User: What is the target?

Expert: It is a helix-turn-helix protein from Bacillota, possibly one domain of a longer chain.

User: Where does the binder, a nanobody, sit on it? Here are the sequences.

Target: MYCYPRLRDLREDQDMTQAEVGCLLGTTQQQYYKYEKGIQEIPAHHLIVLADYYHVTVDYLLGRDTKNL

Starting nanobody: QVQLVESGGGVVQTGDSLMLSCTVSGHTSSIKAAGWFRQTPRKQREFVAAILYWNDGAIYGNSVKGRFTVSRDNAKNMVYLRMNSLKPEDTAVYFCAVIQGPGFYLKPAEGYDYWGQGTQVTVSS

Computed backbone of the complex, before any changes:
Amino acid sequence: MYCYPRLRDLREDQDMTQAEVGCLLGTTQQQYYKYEKGIQEIPAHHLIVLADYYHVTVDYLLGRDTKNL
Amino acid sequence: QVQLVESGGGVVQTGDSLMLSCTVSGHTSSIKAAGWFRQTPRKQREFVAAILYWNDGAIYGNSVKGRFTVSRDNAKNMVYLRMNSLKPEDTAVYFCAVIQGPGFYLKPAEGYDYWGQGTQVTVSS
């Protein structure tokens, strides 16, 4: 089980459906749903697309930008 | 610098189809996406469609989904909007626009860096 804590909020903040984010990645709504829910590991090249689109770091998407670094 | 010129607008009847073209010229390397917007005199520009340059994926506004198709021809630097089943509510000035800068928001007009002058589409009852 994977944890991608920022994906849903970022998508909703930009008024995007799961199908539309899937379109950004060149994949289906169902595949993106699995990433967003942590059912399936998101590959690095999809993380890069999302980081570029949302204008955030990959560390932010992965929840690695905590104060305890 | 990027320059955009729309063409293909005109007067059509309800139920007709129309294809708009957008010629994209200038420094076109690093364009990330192209979009179509439309505007009536009393409203802000409405998002119609966008096409992504890295995978040719398309995103549509709710009012046009299923009726309009955005596409492009990279070799010709052209972006197209095929409009089917036109309604009087589709009457507007249609603009093409592109994203090239660091901001990357597809739906708000403020996310687009360069704009065409617009082409009028009028759909009669």
């Amino acid at each position: 089980m994977y944890c991608y804590p920022r994906l849903r909020d970022l998508r909703e903040d930009q008024d995007m459906t799961q199908a539309e984010v899937g379109c950004l990645l060149g994949t289906t709504q169902q595949q993106y749903y699995k990433y967003e829910k942590g059912i399936q590991e998101i590959p690095a090249h999809h993380l890069i697309v999302l980081a570029d689109y949302y204008h955030v770091t990959v560390d932010y998407l992965l929840g690695r930008d905590t104060k305890n670094l | 610098q990027v320059q955009l010129v729309e063409s293909g607008g005109g007067v059509v009847q309800t139920g007709d189809s129309l294809m708009l073209s957008c010629t994209v010229s200038g420094h076109t390397s690093s364009i990330k996406a192209a979009g179509w917007f439309r505007q009536t005199p009393r409203k802000q520009r409405e998002f119609v469609a966008a096409i992504l340059y890295w995978n040719d994926g398309a995103i549509y506004g709710n009012s046009v989904k299923g009726r309009f198709t955005v596409s492009r021809d990279n070799a010709k630097n052209m972006v197209y909007l095929r409009m089917n089943s036109l309604k009087p509510e589709d009457t507007a000035v249609y603009f093409c626009a592109v994203i090239q800068g660091p901001g990357f928001y597809l739906k708000p007009a403020e996310g687009y860096d360069y704009w065409g002058q617009g082409t009028q589409v009028t759909v009669s009852s």

Expert: The site is largely helical, centred on the target's Gln14 to Gly26 and Val49 to His55. Numbering is sequential along each chain, with no antibody scheme. All structures and outcomes here are computed, and no binding has been measured.

In the binder's CDR2 loop, Leu52, Trp54, Asn55 and Ile59 cover the target's Glu20, Cys23 and Leu24. In its CDR3, Phe104 and Leu106 rest on the target's Tyr53, Tyr105 meets Gln14, and Lys107 reaches Asp15, Met16 and Glu20.

User: For the first trial, would you expect the binder mutations G57I, F104N and L106E to loosen its hold?

Expert: Yes, the predicted hold is far looser, with no reliable bound structure. The binder's Phe104 and Leu106 both lie against the target's Tyr53. An amide and an acid probably cover that ring poorly, though added bulk at binder position 57 may contribute.

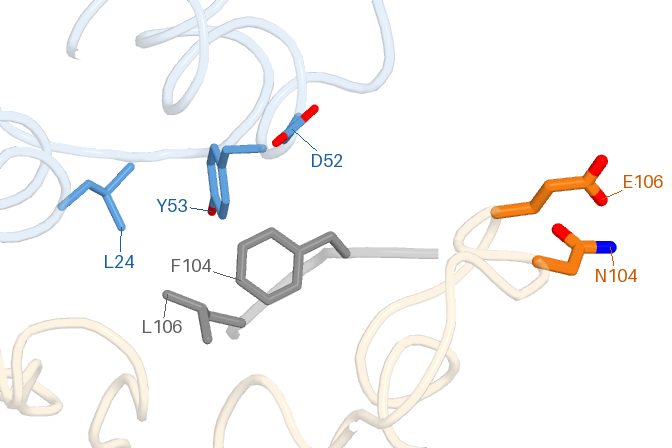
F104N and L106E, overlaid on the earlier pose, near the target's Leu24, Asp52 and Tyr53, with old side chains gray, new ones orange and target residues blue. Dashes in these pictures mark polar contacts in a single prediction; some don't hold up in repeat predictions, and the text doesn't count them.

User: How do N55L, I59T and Y105F compare with the best design so far, still the starting one?

Expert: They probably underperform it by far. The binder's Asn55 hydrogen-bonds to the target backbone at Cys23 and Leu24, which a leucine side chain cannot do. Threonine also offers less nonpolar surface to the target's Glu20 and Cys23. No dependable pose emerges to separate these effects.

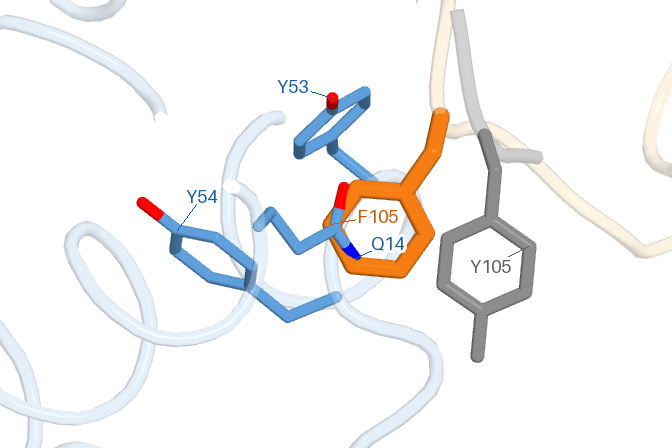
Y105F, overlaid on the earlier pose, near the target's Gln14, Tyr53 and Tyr54.

User: Do G57D, F104I and L106Q strengthen binding?

Expert: No, predicted binding gets much weaker, and the binder's placement is uncertain. Isoleucine keeps binder position 104 nonpolar, but glutamine puts a polar group by the target's Tyr53. The new aspartate near the target's Cys23 could also be responsible.

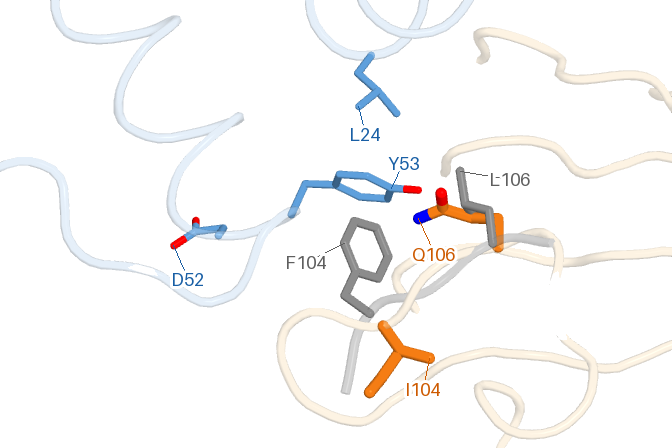
F104I and L106Q, overlaid on the earlier pose, near the target's Leu24, Asp52 and Tyr53.

User: Does the F104T, Y105H, K107R variant still hold on as well as before?

Expert: No, it is predicted to hold far less well. The binder's Lys107 forms a salt bridge with the target's Glu20 and a hydrogen bond to the Asp15 backbone. Arginine keeps the charge but may fit differently, while both neighbouring changes shrink aromatic contacts.

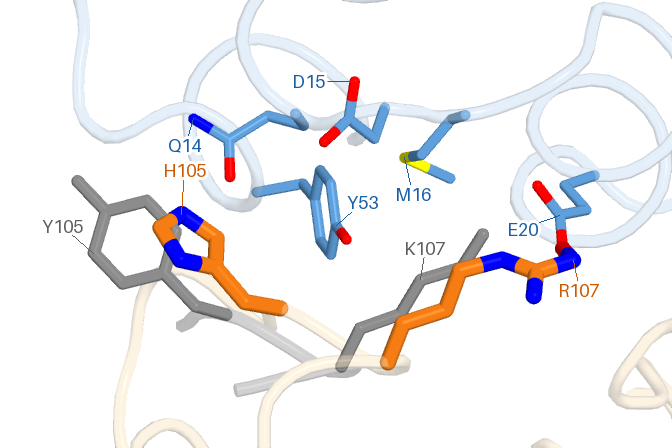
K107R and Y105H near the target's Gln14, Asp15, Met16, Glu20 and Tyr53.

User: Is the W54F, Y105V, G111S variant an upgrade or a downgrade?

Expert: A large predicted downgrade. The binder's Trp54 touches the target's Leu24 and hydrogen-bonds to its backbone, and phenylalanine lacks the ring NH for such a bond. Valine also has less reach toward the target's Gln14. The binder's Gly111 has no lasting contact to lose.

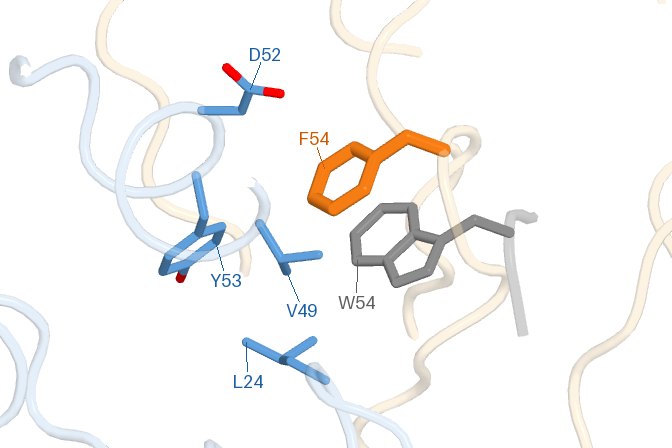
W54F near the target's Leu24, Val49, Asp52 and Tyr53.

User: Would you expect G57V, F104Y and L106F to loosen the hold?

Expert: Yes, greatly, in the prediction. All three add bulk, two beside the target's Tyr53 and one where the binder's Gly57 grazes the target's Cys23. Crowding is plausible, but there is no trustworthy pose to confirm it.

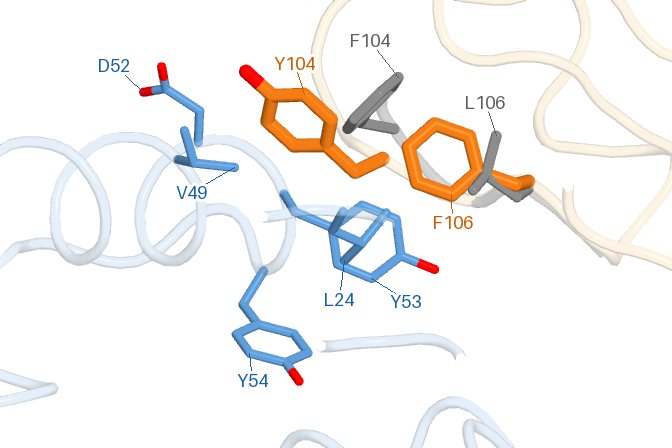
F104Y and L106F, overlaid on the earlier pose, near the target's Leu24, Asp52 and Tyr53.

User: How do G57N, F104L and L106Y compare with the best design so far?

Expert: They probably underperform it, by a clear but smaller margin. The binder's aromatic and aliphatic side chains on the target's Tyr53 effectively trade places. The pose remains uncertain, and the contacts do not explain the milder loss.

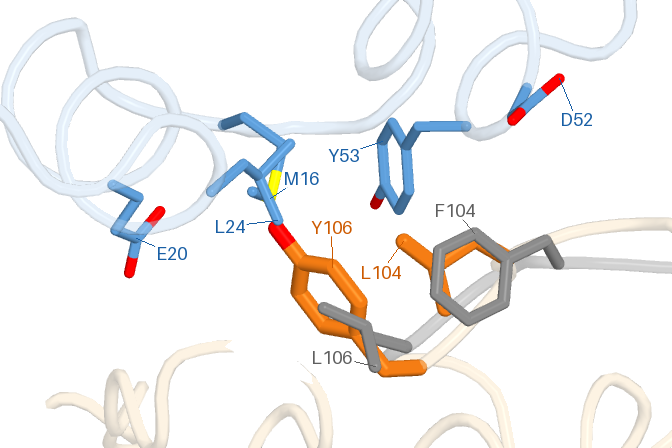
F104L and L106Y, overlaid on the earlier pose, near the target's Met16, Leu24 and Tyr53.

User: Do W54I, Y105F and L106S strengthen binding?

Expert: No, computed binding gets far weaker. Isoleucine cannot make a side-chain hydrogen bond to the target's Leu24, and serine offers little cover for its Tyr53. Both loops probably lose support at once.

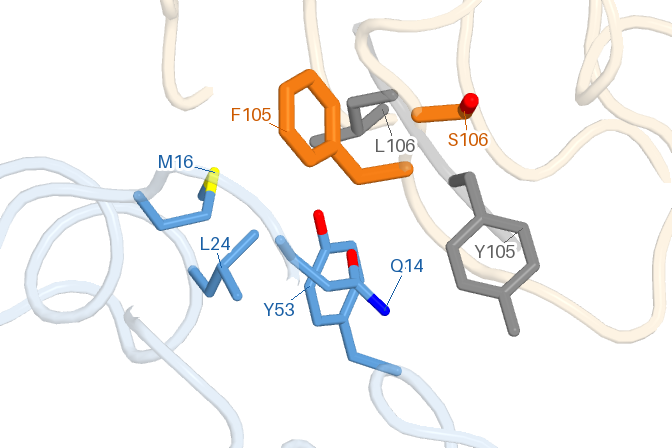
Y105F and L106S, overlaid on the earlier pose, near the target's Gln14, Met16 and Tyr53.

User: Does the L52Y, I59N, Y105V variant hold on as well?

Expert: No, its predicted hold is much poorer. The binder's Leu52 and Ile59 form a nonpolar patch over the target's Cys23 and its neighbours. Tyrosine may overfill that patch and asparagine makes it polar, while valine shortens the reach to the target's Gln14.

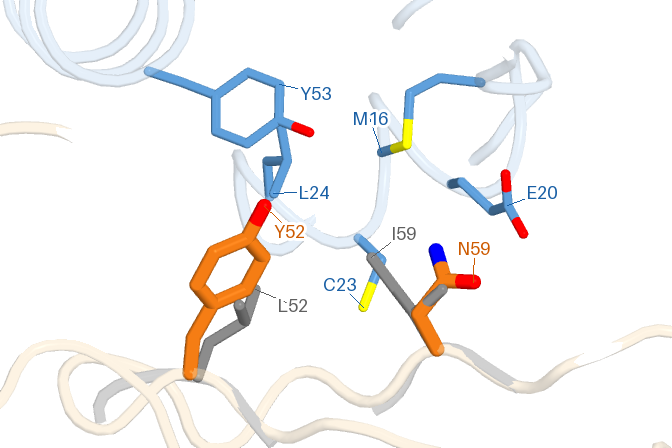
I59N and L52Y, overlaid on the earlier pose, near the target's Glu20, Cys23 and Leu24.

User: Is P102I, Y105G, K107L an upgrade or a downgrade?

Expert: A steep downgrade, as modelled. Leucine cannot form the salt bridge with the target's Glu20, and glycine leaves no side chain against its Gln14. The binder's Pro102 only brushes the target's His55, so its part is unclear.

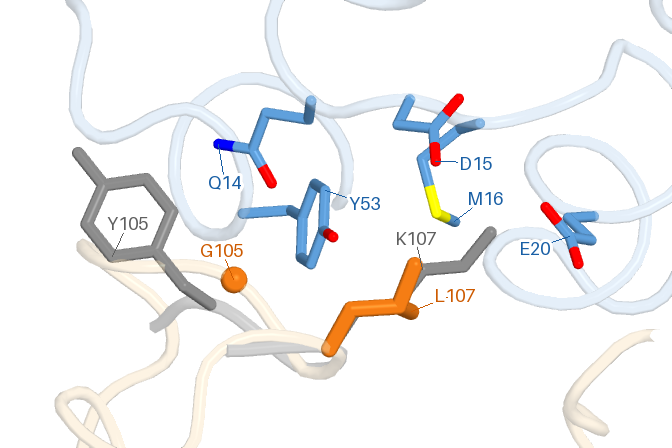
K107L and Y105G, overlaid on the earlier pose, near the target's Gln14, Asp15 and Glu20.

User: Would you expect G57L, A58P and Y105H to loosen the hold?

Expert: Yes, it is predicted to loosen sharply. The binder's Gly57 and Ala58 only skim the target's Cys23, so lost contacts there explain little. Removing a glycine and adding a proline may distort CDR2, though the histidine by the target's Gln14 could matter too.

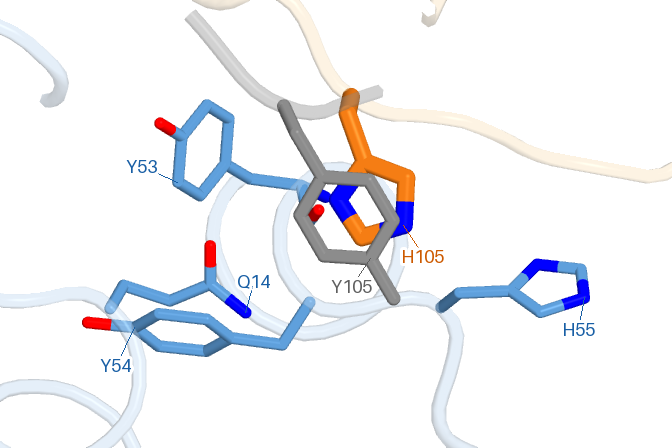
Y105H near the target's Gln14, Tyr53, Tyr54 and His55.

User: How do I59L, P102L and F104I compare with the best design so far?

Expert: They probably outperform it by far, and all three are carried forward. The binder's Leu59 keeps the contacts with the target's Glu20 and Cys23, and Leu102 now sits against its His55. The binder's Ile104 still touches the target's Tyr53, and its backbone gains hydrogen bonds to Gln14 and the Tyr53 backbone. The binder's Trp54 also reaches that tyrosine.

Losing the phenyl ring may let CDR3 settle closer. Yet F104I also appeared in a much weaker variant, and no mutation here is isolated.

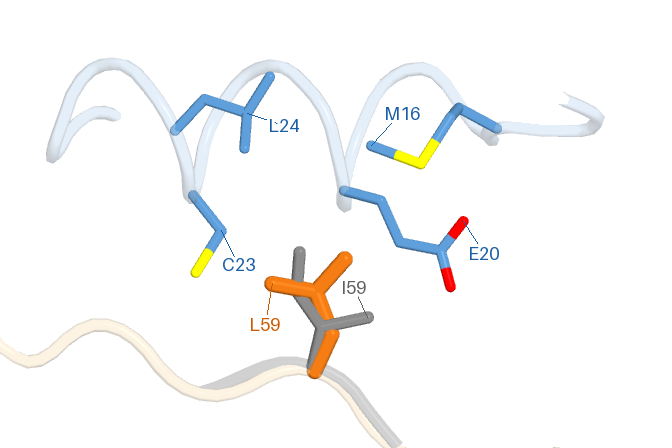
I59L near the target's Met16, Glu20, Cys23 and Leu24.

User: On that new design, do I104T, Y105F and K107R strengthen binding?

Expert: No, predicted binding gets far weaker, with no reliable pose. The changes look modest, but threonine adds polarity by the target's Tyr53, phenylalanine drops a hydroxyl near its Gln14, and arginine reshapes the charge facing its Glu20. Any could be responsible.

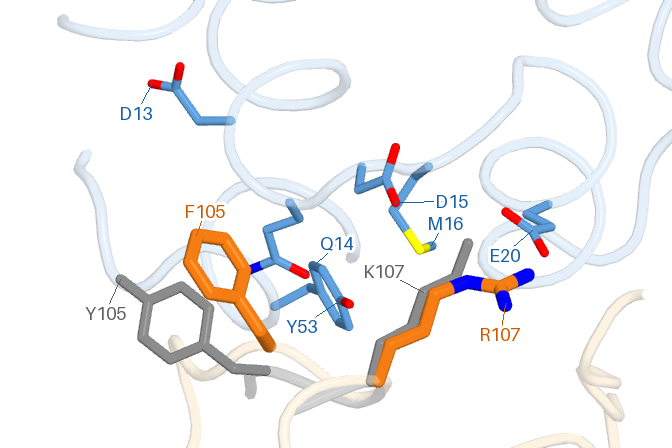
Y105F and K107R, overlaid on the earlier pose, near the target's Gln14, Asp15 and Glu20.

User: Does the L102P, I104A, Y105R variant still hold on as well?

Expert: Yes, and it is predicted to hold better, becoming the best design so far. The binder's restored Pro102 stays against the target's His55, and Arg105 takes over the contact with its Gln14. The binder's Ala104 keeps both backbone hydrogen bonds and still touches the target's Tyr53, suggesting that bulk is unnecessary there. The contacts are essentially unchanged, so they do not explain the gain.

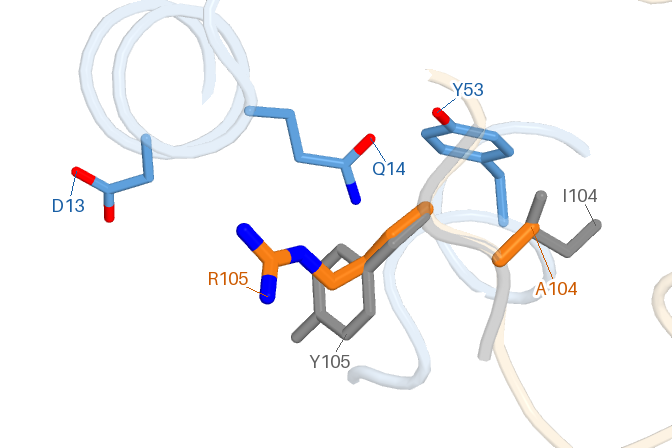
I104A and Y105R near the target's Asp13, Gln14 and Tyr53.

User: From there, is L52F, L59F, P102A an upgrade or a downgrade?

Expert: A large predicted downgrade. Two rigid rings replace the binder's leucines around the target's Cys23 and may crowd each other. Alanine also offers less surface to the target's His55.

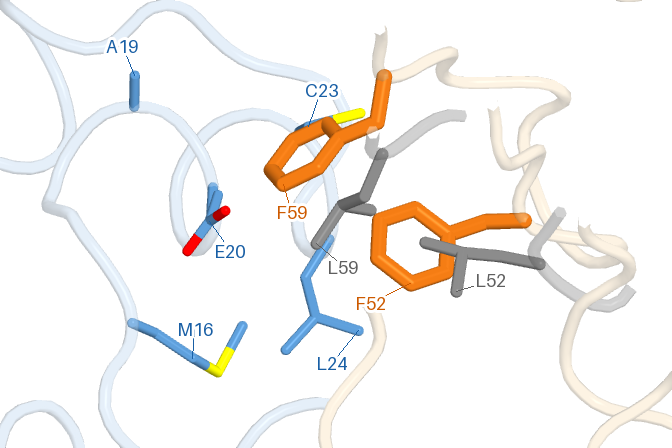
L59F and L52F near the target's Met16, Glu20, Cys23 and Leu24.

User: Would you expect G57L, G103H and L106V to loosen the hold?

Expert: Yes, the modelled hold is far looser. The binder's Gly103 skims the target's Asp52, Tyr53 and His55, perhaps leaving no room for histidine. Valine shortens the reach to that tyrosine, and losing the binder's Gly57 may strain CDR2.

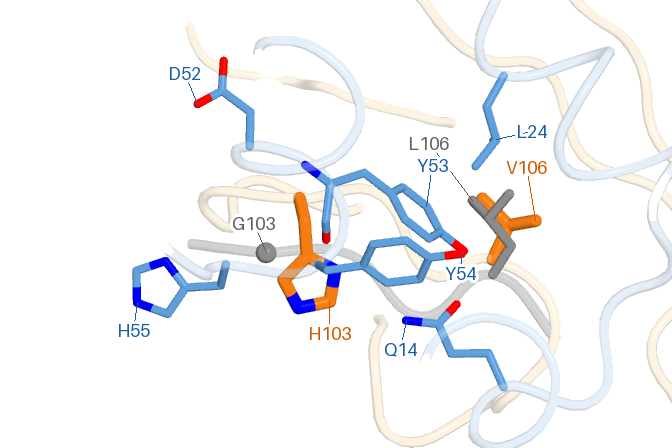
G103H and L106V, overlaid on the earlier pose, near the target's Asp52, Tyr53 and His55.

User: How do L52W, L59I and G103Q compare with the best design so far?

Expert: They probably fall far short of it. Isoleucine at binder position 59 already contacted the target's Glu20 and Cys23 in the starting design. The likelier problems are tryptophan's bulk against the target's Cys23 and Leu24, or glutamine's beside its Tyr53.

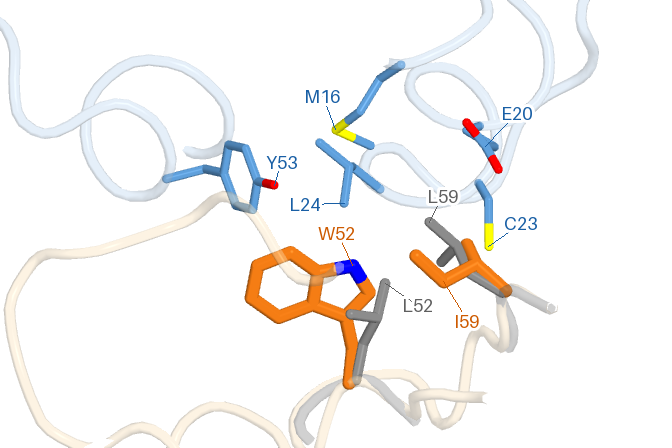
L52W and L59I, overlaid on the earlier pose, near the target's Glu20, Cys23 and Leu24.

User: Do L52Y, N55P and L59T strengthen binding?

Expert: No, predicted binding gets much weaker. Proline cannot donate the hydrogen bonds that the binder's Asn55 makes to the target backbone. The other two mutations alter the size and polarity of the patch facing the target's Cys23.

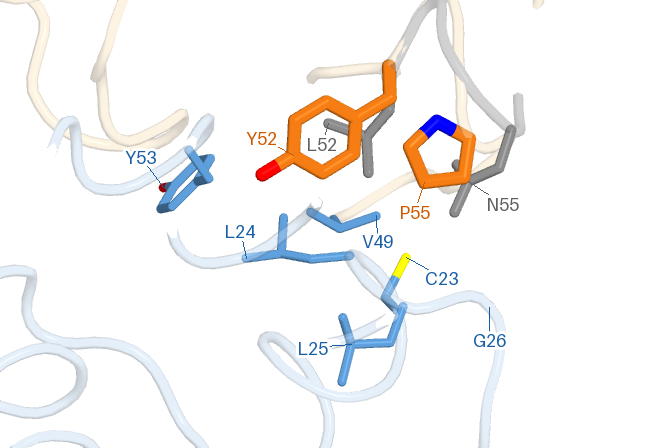
N55P and L52Y, overlaid on the earlier pose, near the target's Cys23, Leu24 and Gly26.

User: Which design is best overall?

Expert: The one carrying I59L, F104A and Y105R relative to the start. Its interface is confidently modelled, and its predicted binding is far better.

Final nanobody: QVQLVESGGGVVQTGDSLMLSCTVSGHTSSIKAAGWFRQTPRKQREFVAAILYWNDGALYGNSVKGRFTVSRDNAKNMVYLRMNSLKPEDTAVYFCAVIQGPGARLKPAEGYDYWGQGTQVTVSS

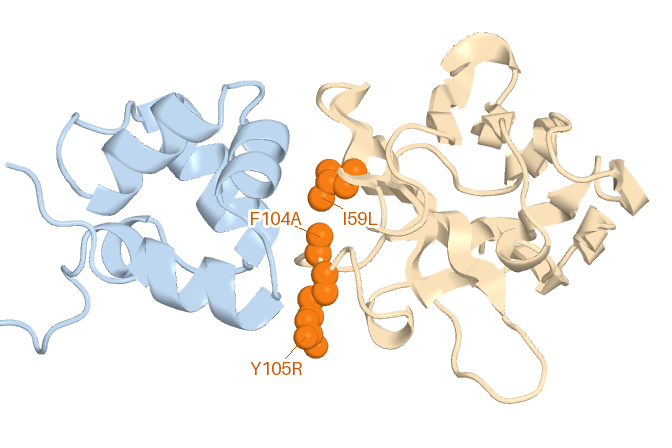
The final complex, with the target pale blue, the binder pale orange and side chains that differ from the start as orange spheres.

User: What does this target want from a binder?

Expert: The predictions favor two anchoring patches. Around the target's Glu20, Cys23 and Leu24, they favor leucines at binder positions 52 and 59, with Trp54 and Asn55 donating hydrogen bonds to the target backbone.

Around the target's Tyr53, they favor the binder's Leu106 and a compact nonpolar residue at 104, whose backbone bonds to the target's Gln14 and Tyr53. On either side, the binder's Pro102 meets the target's His55, Arg105 meets Gln14, and Lys107 pairs with Glu20 and the Asp15 backbone.

The predictions argue against aromatics at binder position 52, polar residues at 59, and replacing Gly57, Gly103, Leu106, Lys107 or the CDR2 hydrogen-bond donors. Every trial combines three mutations, so these preferences are inferred from patterns across variants.